# Substitutions in a minibinder against tRNA pseudouridine synthase B

The target is tRNA pseudouridine synthase B from Eubacteriales, an enzyme that converts uridine to pseudouridine in tRNA.

Target sequence: MLDAGIIVMDKPSGFTSFDVIGKLRGILHTRKMGHTGTLDPIATGVLVVCVGRATKLVSKLTAEDKIYEAGILFGEKRDTGDITGKVIETSDREITAGELNEAAAAFTGDIDQIPPMYSAKKVNGKRLYEYAREGIEVEREPEHIHIFTIELLDFSYPHAKILVHCSKGTYIRTLIEDISEKAGTYGTMESLRRLKNGDFSIDEAVTFEELEAAEDPWELVHPVEV

Starting minibinder, 92 residues: QEDEYDKKIAKYILYELENILFWAFYEYDQGLEDLEDKGYKPSSKEYKEPKKKIEKKLNKVKKRVKKLAIEFLDMTDEEVEKLFKKQKSFFE

Modelled complex:
């Protein structure tokens, strides 16, 4: 058993980041753990978990750059910014890969984003939405982010996939919406997979299936000096 | 349907409250570790006074989360305390 360790998880879809930690505590039989950057339940990919004294590193690792692969569904704008939400706007405009690339170029570099948690978007008539906005509205300053690169990986209208290298705190939902509107249409996030968190890559990540099959799951934990 | 959509929104609200609590308990735990790393004994002023400050900050967040949980998720006081205990446990 390590005093301080890091395990790179490939978070499955449907799990919260806290669900991942909860399950890891049962597998590793240790309680003190922290994650290094929340992933929404719909998202998959790299979730770096600090174990024991390595929780001292949580803040540093949360601050590292990220690489995401994100799927876009064009033609719709949704209240949550992803396919789990309600459609609130539509567009029939069919865009080309060239138009998407041209629009994406406008969002490379230093950008300000307002966090999208129940943003200023109108939600048709839902009383719960209005309470959620008022009740959850912790003071939210614009987040200064940097987009290093946006690469188009695949395009087959109305679907696309992009690879985004970005700073901490980047909201891929917002980025997708902004790029789509710049291109003259609407788009929503249909998938999200984190491929890197700082120096930690999906190539070194482990699944719960691998952990549960391991004779000694602690062999999948990287020792660290803190 | 509307009921399924409302349940999804409640889950998102809960996830946000859990994240807010996670960071609050993390900062509290790190604040205590910083004091211990400096060599301050728990009985000293150099430990007790900064500890009171970080406890006040944590309690302020807990009060905000409790208000939201009761108002928007219809949680009982007991359910809120279970939520606090869950998030605190990640640092024990």
């Amino acid at each position: 058993m390590l005093d301080a360790g890091i395990i790179v998880m490939d978070k499955p879809s449907g799990f919260t980041s806290f669900d991942v930690i909860g399950k890891l505590r049962g597998i590793l039989h240790t309680r003190k753990m922290g994650h290094t950057g929340t992933l929404d339940p719909i998202a998959t990919g790299v979730l770096v978990v600090c174990v024991g004294r390595a929780t001292k590193l949580v803040s540093k690792l949360t601050a590292e750059d990220k690489i995401y692969e994100a799927g876009i569904l064009f033609g719709e704008k949704r209240d949550t910014g992803d396919i789990t939400g309600k459609v609130i706007e539509t567009s029939d405009r069919e865009i080309t890969a060239g138009e998407l690339n041209e629009a994406a170029a406008a969002f490379t570099g230093d950008i300000d984003q307002i966090p999208p948690m129940y943003s200023a978007k109108k939600v048709n008539g839902k009383r719960l939405y209005e309470y959620a906005r008022e009740g959850i509205e912790v003071e939210r300053e614009p987040e200064h982010i940097h987009i290093f690169t946006i690469e188009l990986l695949d395009f087959s209208y109305p679907h696309a996939k992009i690879l985004v290298h970005c700073s901490k705190g980047t909201y891929i939902r917002t980025l997708i919406e902004d790029i789509s509107e710049k291109a003259g249409t609407y788009g929503t996030m249909e998938s999200l997979r984190r491929l890197k968190n700082g120096d930690f890559s999906i190539d070194e990540a482990v699944t719960f299936e691998e952990l549960e099959a391991a004779e000694d799951p602690w062999e999948l934990v990287h020792p660290v000096e803190v | 349907q509307e009921d399924e959509y409302d349940k999804k929104i409640a889950k998102y609200i809960l996830y946000e409250l859990e994240n807010i609590l996670f960071w609050a308990f993390y900062e509290y735990d790190q604040g205590l570790e910083d004091l211990e790393d400096k060599g301050y004994k728990p009985s000293s002023k150099e430990y007790k006074e900064p500890k009171k400050k970080i406890e006040k900050k944590l309690n302020k967040v807990k009060k905000r989360v409790k208000k939201l949980a009761i108002e928007f998720l219809d949680m009982t006081d007991e359910e809120v305390e279970k939520l606090f205990k869950k998030q605190k446990s990640f640092f024990e």

The site spans a helix bearing target F18, I21 and R25, the neighbouring K32–P41 stretch, a helical patch at T55–T62, and a flank including D79, Y118 and Y131. The binder lays its first helix across this surface, assisted by the other two.

All structures and outcomes here come from computational predictions judged at the interface, not from measurements. Substitutions are always in the binder, and each design is compared with the parent sequence, the best so far. They arrive in threes, so individual contributions can only be inferred.

## 1. I13F + N19Y + Q30S

In helix 1, I13 packs against target A132 and I136, N19 touches target F18 and hydrogen-bonds to T38, and Q30 rests on target K56. The design ranks lower. F13 and S30 find no steady partner, while Y19 touches T38 without the hydrogen bond, suggesting that a small polar group suits this spot better.

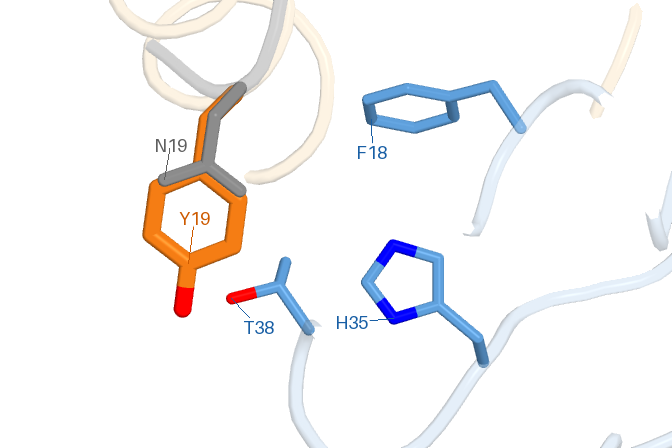
N19Y beside target F18, H35 and T38, with the old side chain gray, the new one orange and target residues blue. In every panel, a dashed line is a polar contact in that particular model; a bond that most other predictions lack is treated as absent in the text.

## 2. Y26S + Q30N + F72M

Y26 packs on target V58 and S59 and hydrogen-bonds to the T55 and S59 backbone. Q30 meets target K56, and F72, in helix 2, meets target Y131 and A132. This combination is predicted to be damaging. N30 bonds to target T55 and M72 reaches E130 and R133, but S26 loses contact, probably being too short to do tyrosine's job.

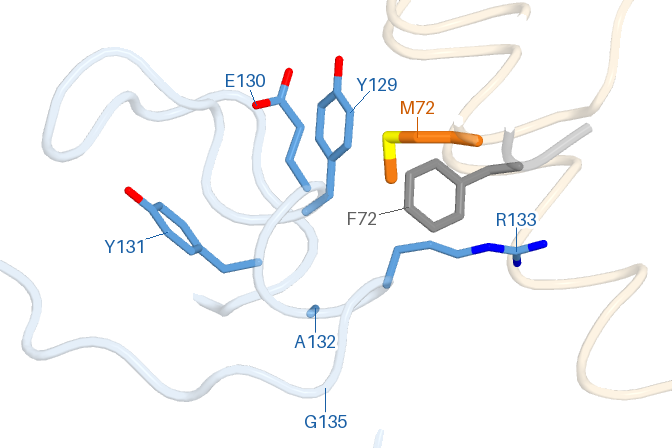
F72M near target Y129–R133 and G135.

## 3. Y5A + E18D + D37N

Y5 hydrogen-bonds to target D79 and lies against G85 and K86, E18 touches target F18, and D37 forms a salt bridge with target K56. The variant ranks below the parent. D18 keeps its contact, but A5 and N37 lose theirs and the pose shifts. Removing a hydroxyl-bearing ring and a charge plausibly loosens both ends of helix 1.

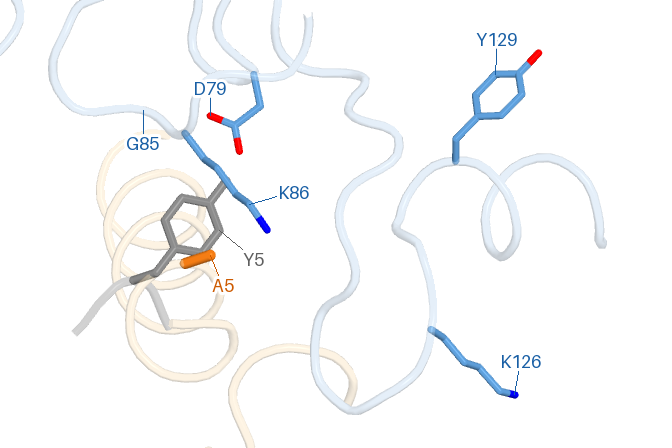
Y5A with target D79, G85, K86, K126 and Y129.

## 4. I9K + I20L + F90H

I9 packs on target Y118, L128 and Y129, while I20 has no steady partner. F90, in helix 3, covers target F18, I21 and R25 and pairs backbone to backbone with M33. A lower rank follows. On the target, K9 retains only Y118, H90 only I21, and L20 merely grazes I136 and E139. The more polar side chains likely cover these hydrophobic patches poorly.

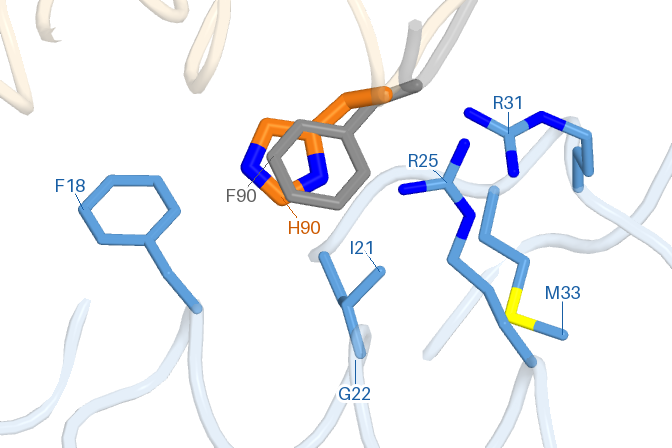
F90H among target F18, I21, G22, R25, R31 and M33.

## 5. E16R + Y26D + E92D

E16 brushes target I136, Y26 grips the target's T55–S59 patch, and the terminal E92 grazes target R31 and K32. The design ranks far lower, with no reliable placement on the target. Replacing the ring at 26 with a short acid is a plausible cause, though there are no trustworthy contacts to check.

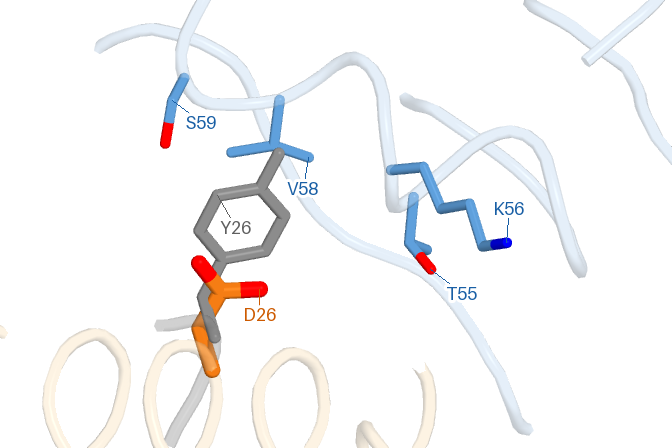
Y26D beside target T55, K56, V58 and S59.

## 6. E18Y + F22V + E92K

E18 and F22 both touch target F18, and F22 also lies over G34 and H35. E92 sits loosely by target R31 and K32. These changes are predicted to be highly damaging. The binding geometry becomes uncertain, so contacts cannot explain the result, although lysine near two basic residues could be unfavorable.

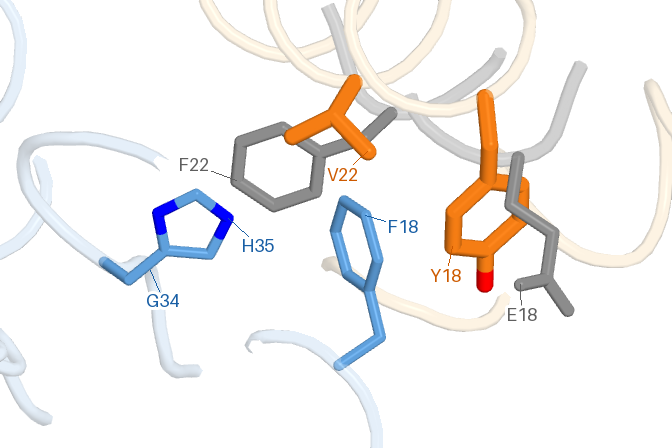
F22V and E18Y around target F18, G34 and H35.

## 7. D6T + Y26R + E92M

D6 has no steady target contact, Y26 spans target T55, V58 and S59, and E92 skims target R31 and K32. The result ranks far below the parent. T6 stays free and M92 peripheral. R26 touches T55 and bonds to its backbone but loses V58 and S59, suggesting that length cannot replace a flat ring.

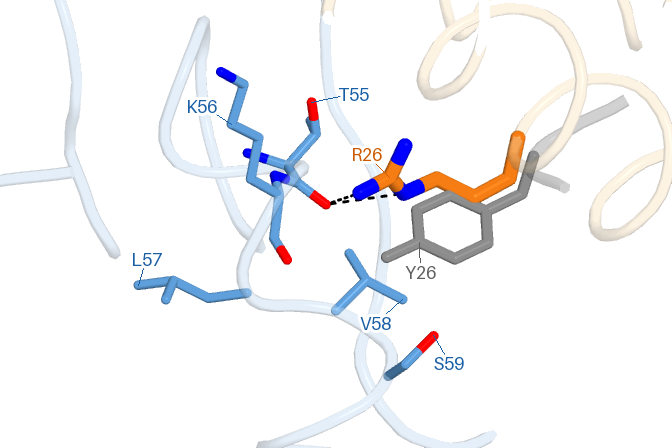
Y26R along target T55–S59.

## 8. E33K + D37E + Q87W

E33 and D37 form salt bridges with target K32 and K56, respectively, and Q87 touches target F18. The prediction is strongly damaging, and no dependable pose emerges. Charge reversal at 33 would set lysine against lysine, a possible reason that cannot be separated from the other changes.

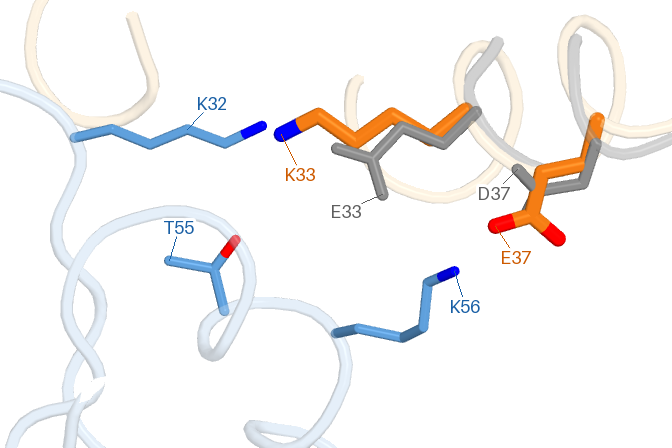
E33K and D37E, laid onto the earlier design's pose, near target K32, T55 and K56.

## 9. D6E + F22N + F72L

D6 makes no lasting contact, F22 covers target F18, G34 and H35, and F72 rests on target Y131 and A132. This design ranks higher and becomes the parent sequence. E6 remains free, N22 keeps only F18, and L72 just brushes target L128. Binder W23 moves from target V58 and T62 to S59, and binder E16 approaches the like-charged target D40. These contacts do not explain the gain.

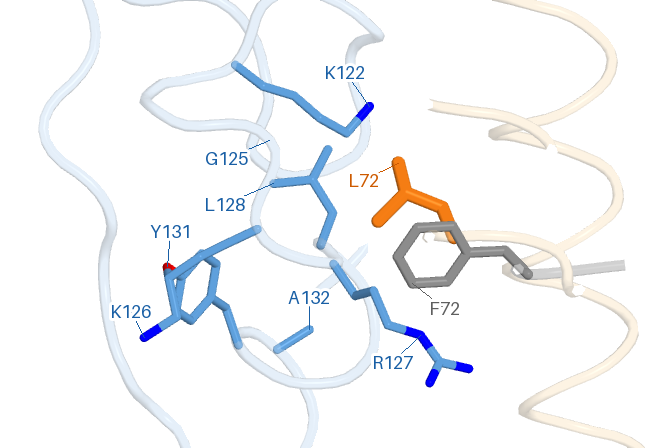
F72L near target K122, G125–L128, Y131 and A132.

## 10. E6Q + E18M + W23N

In the new parent, E6 is unpartnered, E18 touches target F18, and W23 packs on target S59. The set is predicted to be very damaging. Q6 bonds to target A132 and R133 and M18 keeps F18, but N23 loses contact. The pose shifts, breaking the bond between binder Y5 and target D79. Losing tryptophan's bulk may let the helix slip.

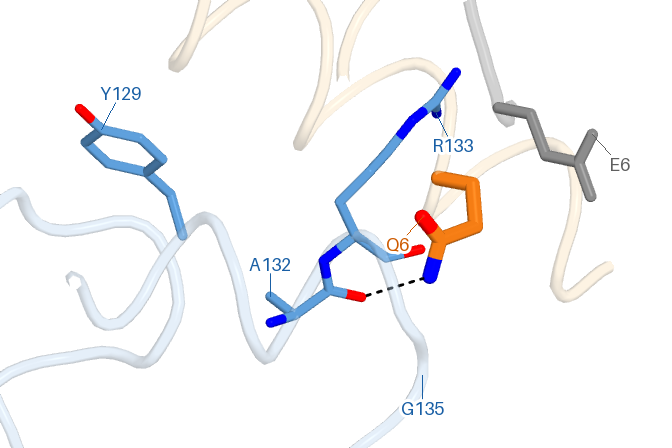
E6Q with target Y129, A132, R133 and G135.

## 11. D29G + D37E + L68F

D29 and D37 pair with target K32 and K56, while L68, in helix 2, now has no steady partner. The variant ranks much lower. E37 keeps its salt bridge and F68 reaches target G135, but G29 makes no contact, and binder Y15 loses its bonds to target S17. Glycine removes a charge pair and may also destabilize helix 1.

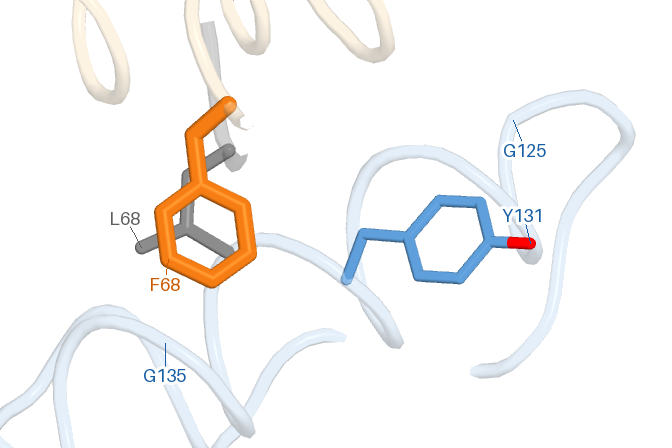
L68F near target G125, Y131 and G135.

## 12. I9V + E71D + F90N

I9 touches target Y129, E71 has no steady contact, and F90 packs on target F18 and I21 while pairing with the M33 backbone. Ranking falls far below the parent's. V9 moves to target L128 and D71 stays free. N90 hydrogen-bonds to target R25 but abandons F18, I21 and M33, apparently a poor exchange for aromatic packing.

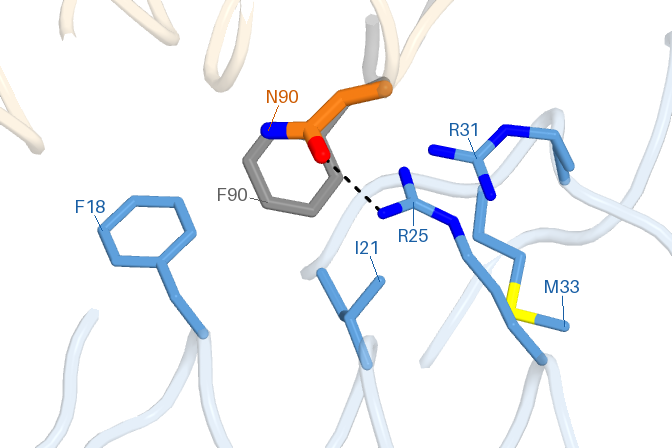
F90N among target F18, I21, R25, R31 and M33.

## 13. I13F + E16Q + N22Y

I13 packs on target L128, E16 lies near target D40, and N22 touches only target F18. The combination is predicted to be advantageous and becomes the parent sequence. F13 meets target A132 and I136, and neutral Q16 removes the likely repulsion. Y22 covers F18, G34 and H35 and bonds to the H35 backbone. I13F also appeared in the lower-ranking design 1, so its value may depend on its companions.

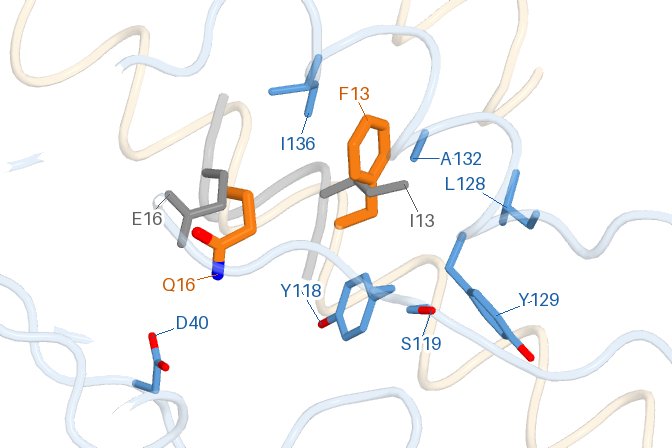
I13F and E16Q with target D40, Y118, S119, L128, Y129, A132 and I136.

## 14. E6Y + Y15V + Q30L

E6 is free and Q30 grazes target T55 and K56. Y15 nestles among target T16, F18, T38, D40 and P41, bonding to the S17 and L39 backbone. This design ranks lower. Y6 finds no partner and L30 packs on K56, while V15 loses the whole network, probably because valine lacks both reach and a hydroxyl.

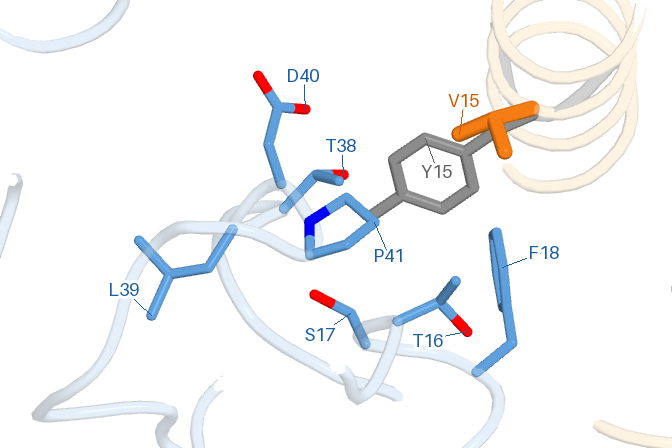
Y15V with target T16–F18 and T38–P41.

## 15. W23S + Q87V + F90Y

W23 is back on target V58 and T62, Q87 touches target F18, and F90 covers target F18, I21 and R25. The changes are predicted to be damaging. S23 and V87 lose contact, whereas Y90 keeps most of phenylalanine's partners, though not R25. The two smaller side chains are the likelier cause.

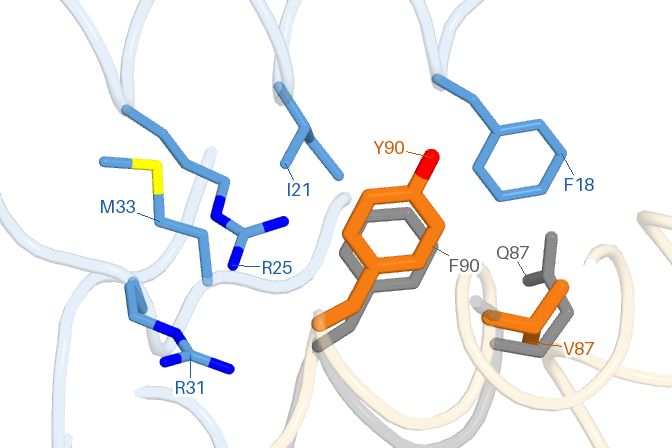
F90Y and Q87V near target F18, I21, R25, R31 and M33.

## 16. Y12M + N19D + F90W

Y12 packs on target Y118, N19 on target F18, and F90 on target F18, I21 and R25. The design ranks higher, and all three substitutions are kept. M12 only grazes Y118, but D19 hydrogen-bonds to target T38. W90 adds target G22 to its packing and preserves the backbone bond to M33. The polar bond and broader ring may both contribute.

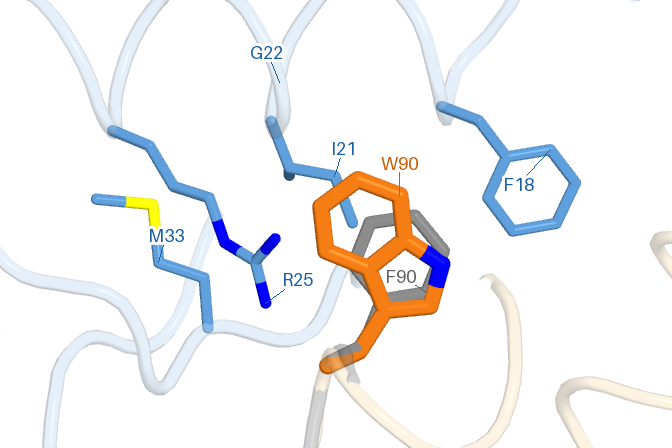
F90W against target F18, I21, G22, R25 and M33.

## What the predictions favor

Design 16 is the best overall, ranking far above the start with a confidently predicted interface. It carries D6E + Y12M + I13F + E16Q + N19D + F22Y + F72L + F90W.

Final sequence: QEDEYEKKIAKMFLYQLEDILYWAFYEYDQGLEDLEDKGYKPSSKEYKEPKKKIEKKLNKVKKRVKKLAIELLDMTDEEVEKLFKKQKSWFE

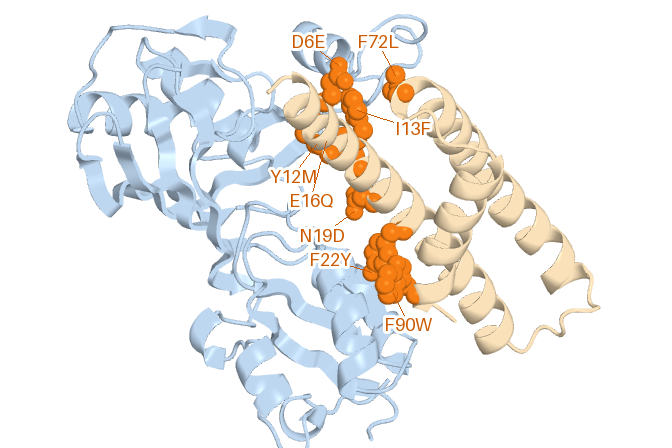
The final complex, with the target pale blue, the binder pale orange and side chains that differ from the start as orange spheres.

The predictions favor aromatic side chains around target F18. Binder position 90 suits a large hydrophobic ring, and tyrosines at 15 and 22 combine packing with hydrogen bonds to the target backbone, although asparagine at 22 also featured in an improvement. Binder Y26 and W23 cover the target's T55–T62 patch, and Y5 holds the far end at target D79. Every design replacing Y5, Y15, W23 or Y26 ranks lower, always alongside other changes.

Around this core, the models favor a small hydrogen-bonding residue at binder 19 for target T38, a neutral one at 16 near target D40, and acids at 33 and 37 facing target K32 and K56. They argue against shrinking the anchoring rings, placing histidine or asparagine at 90, introducing glycine into helix 1, and setting like charges face to face.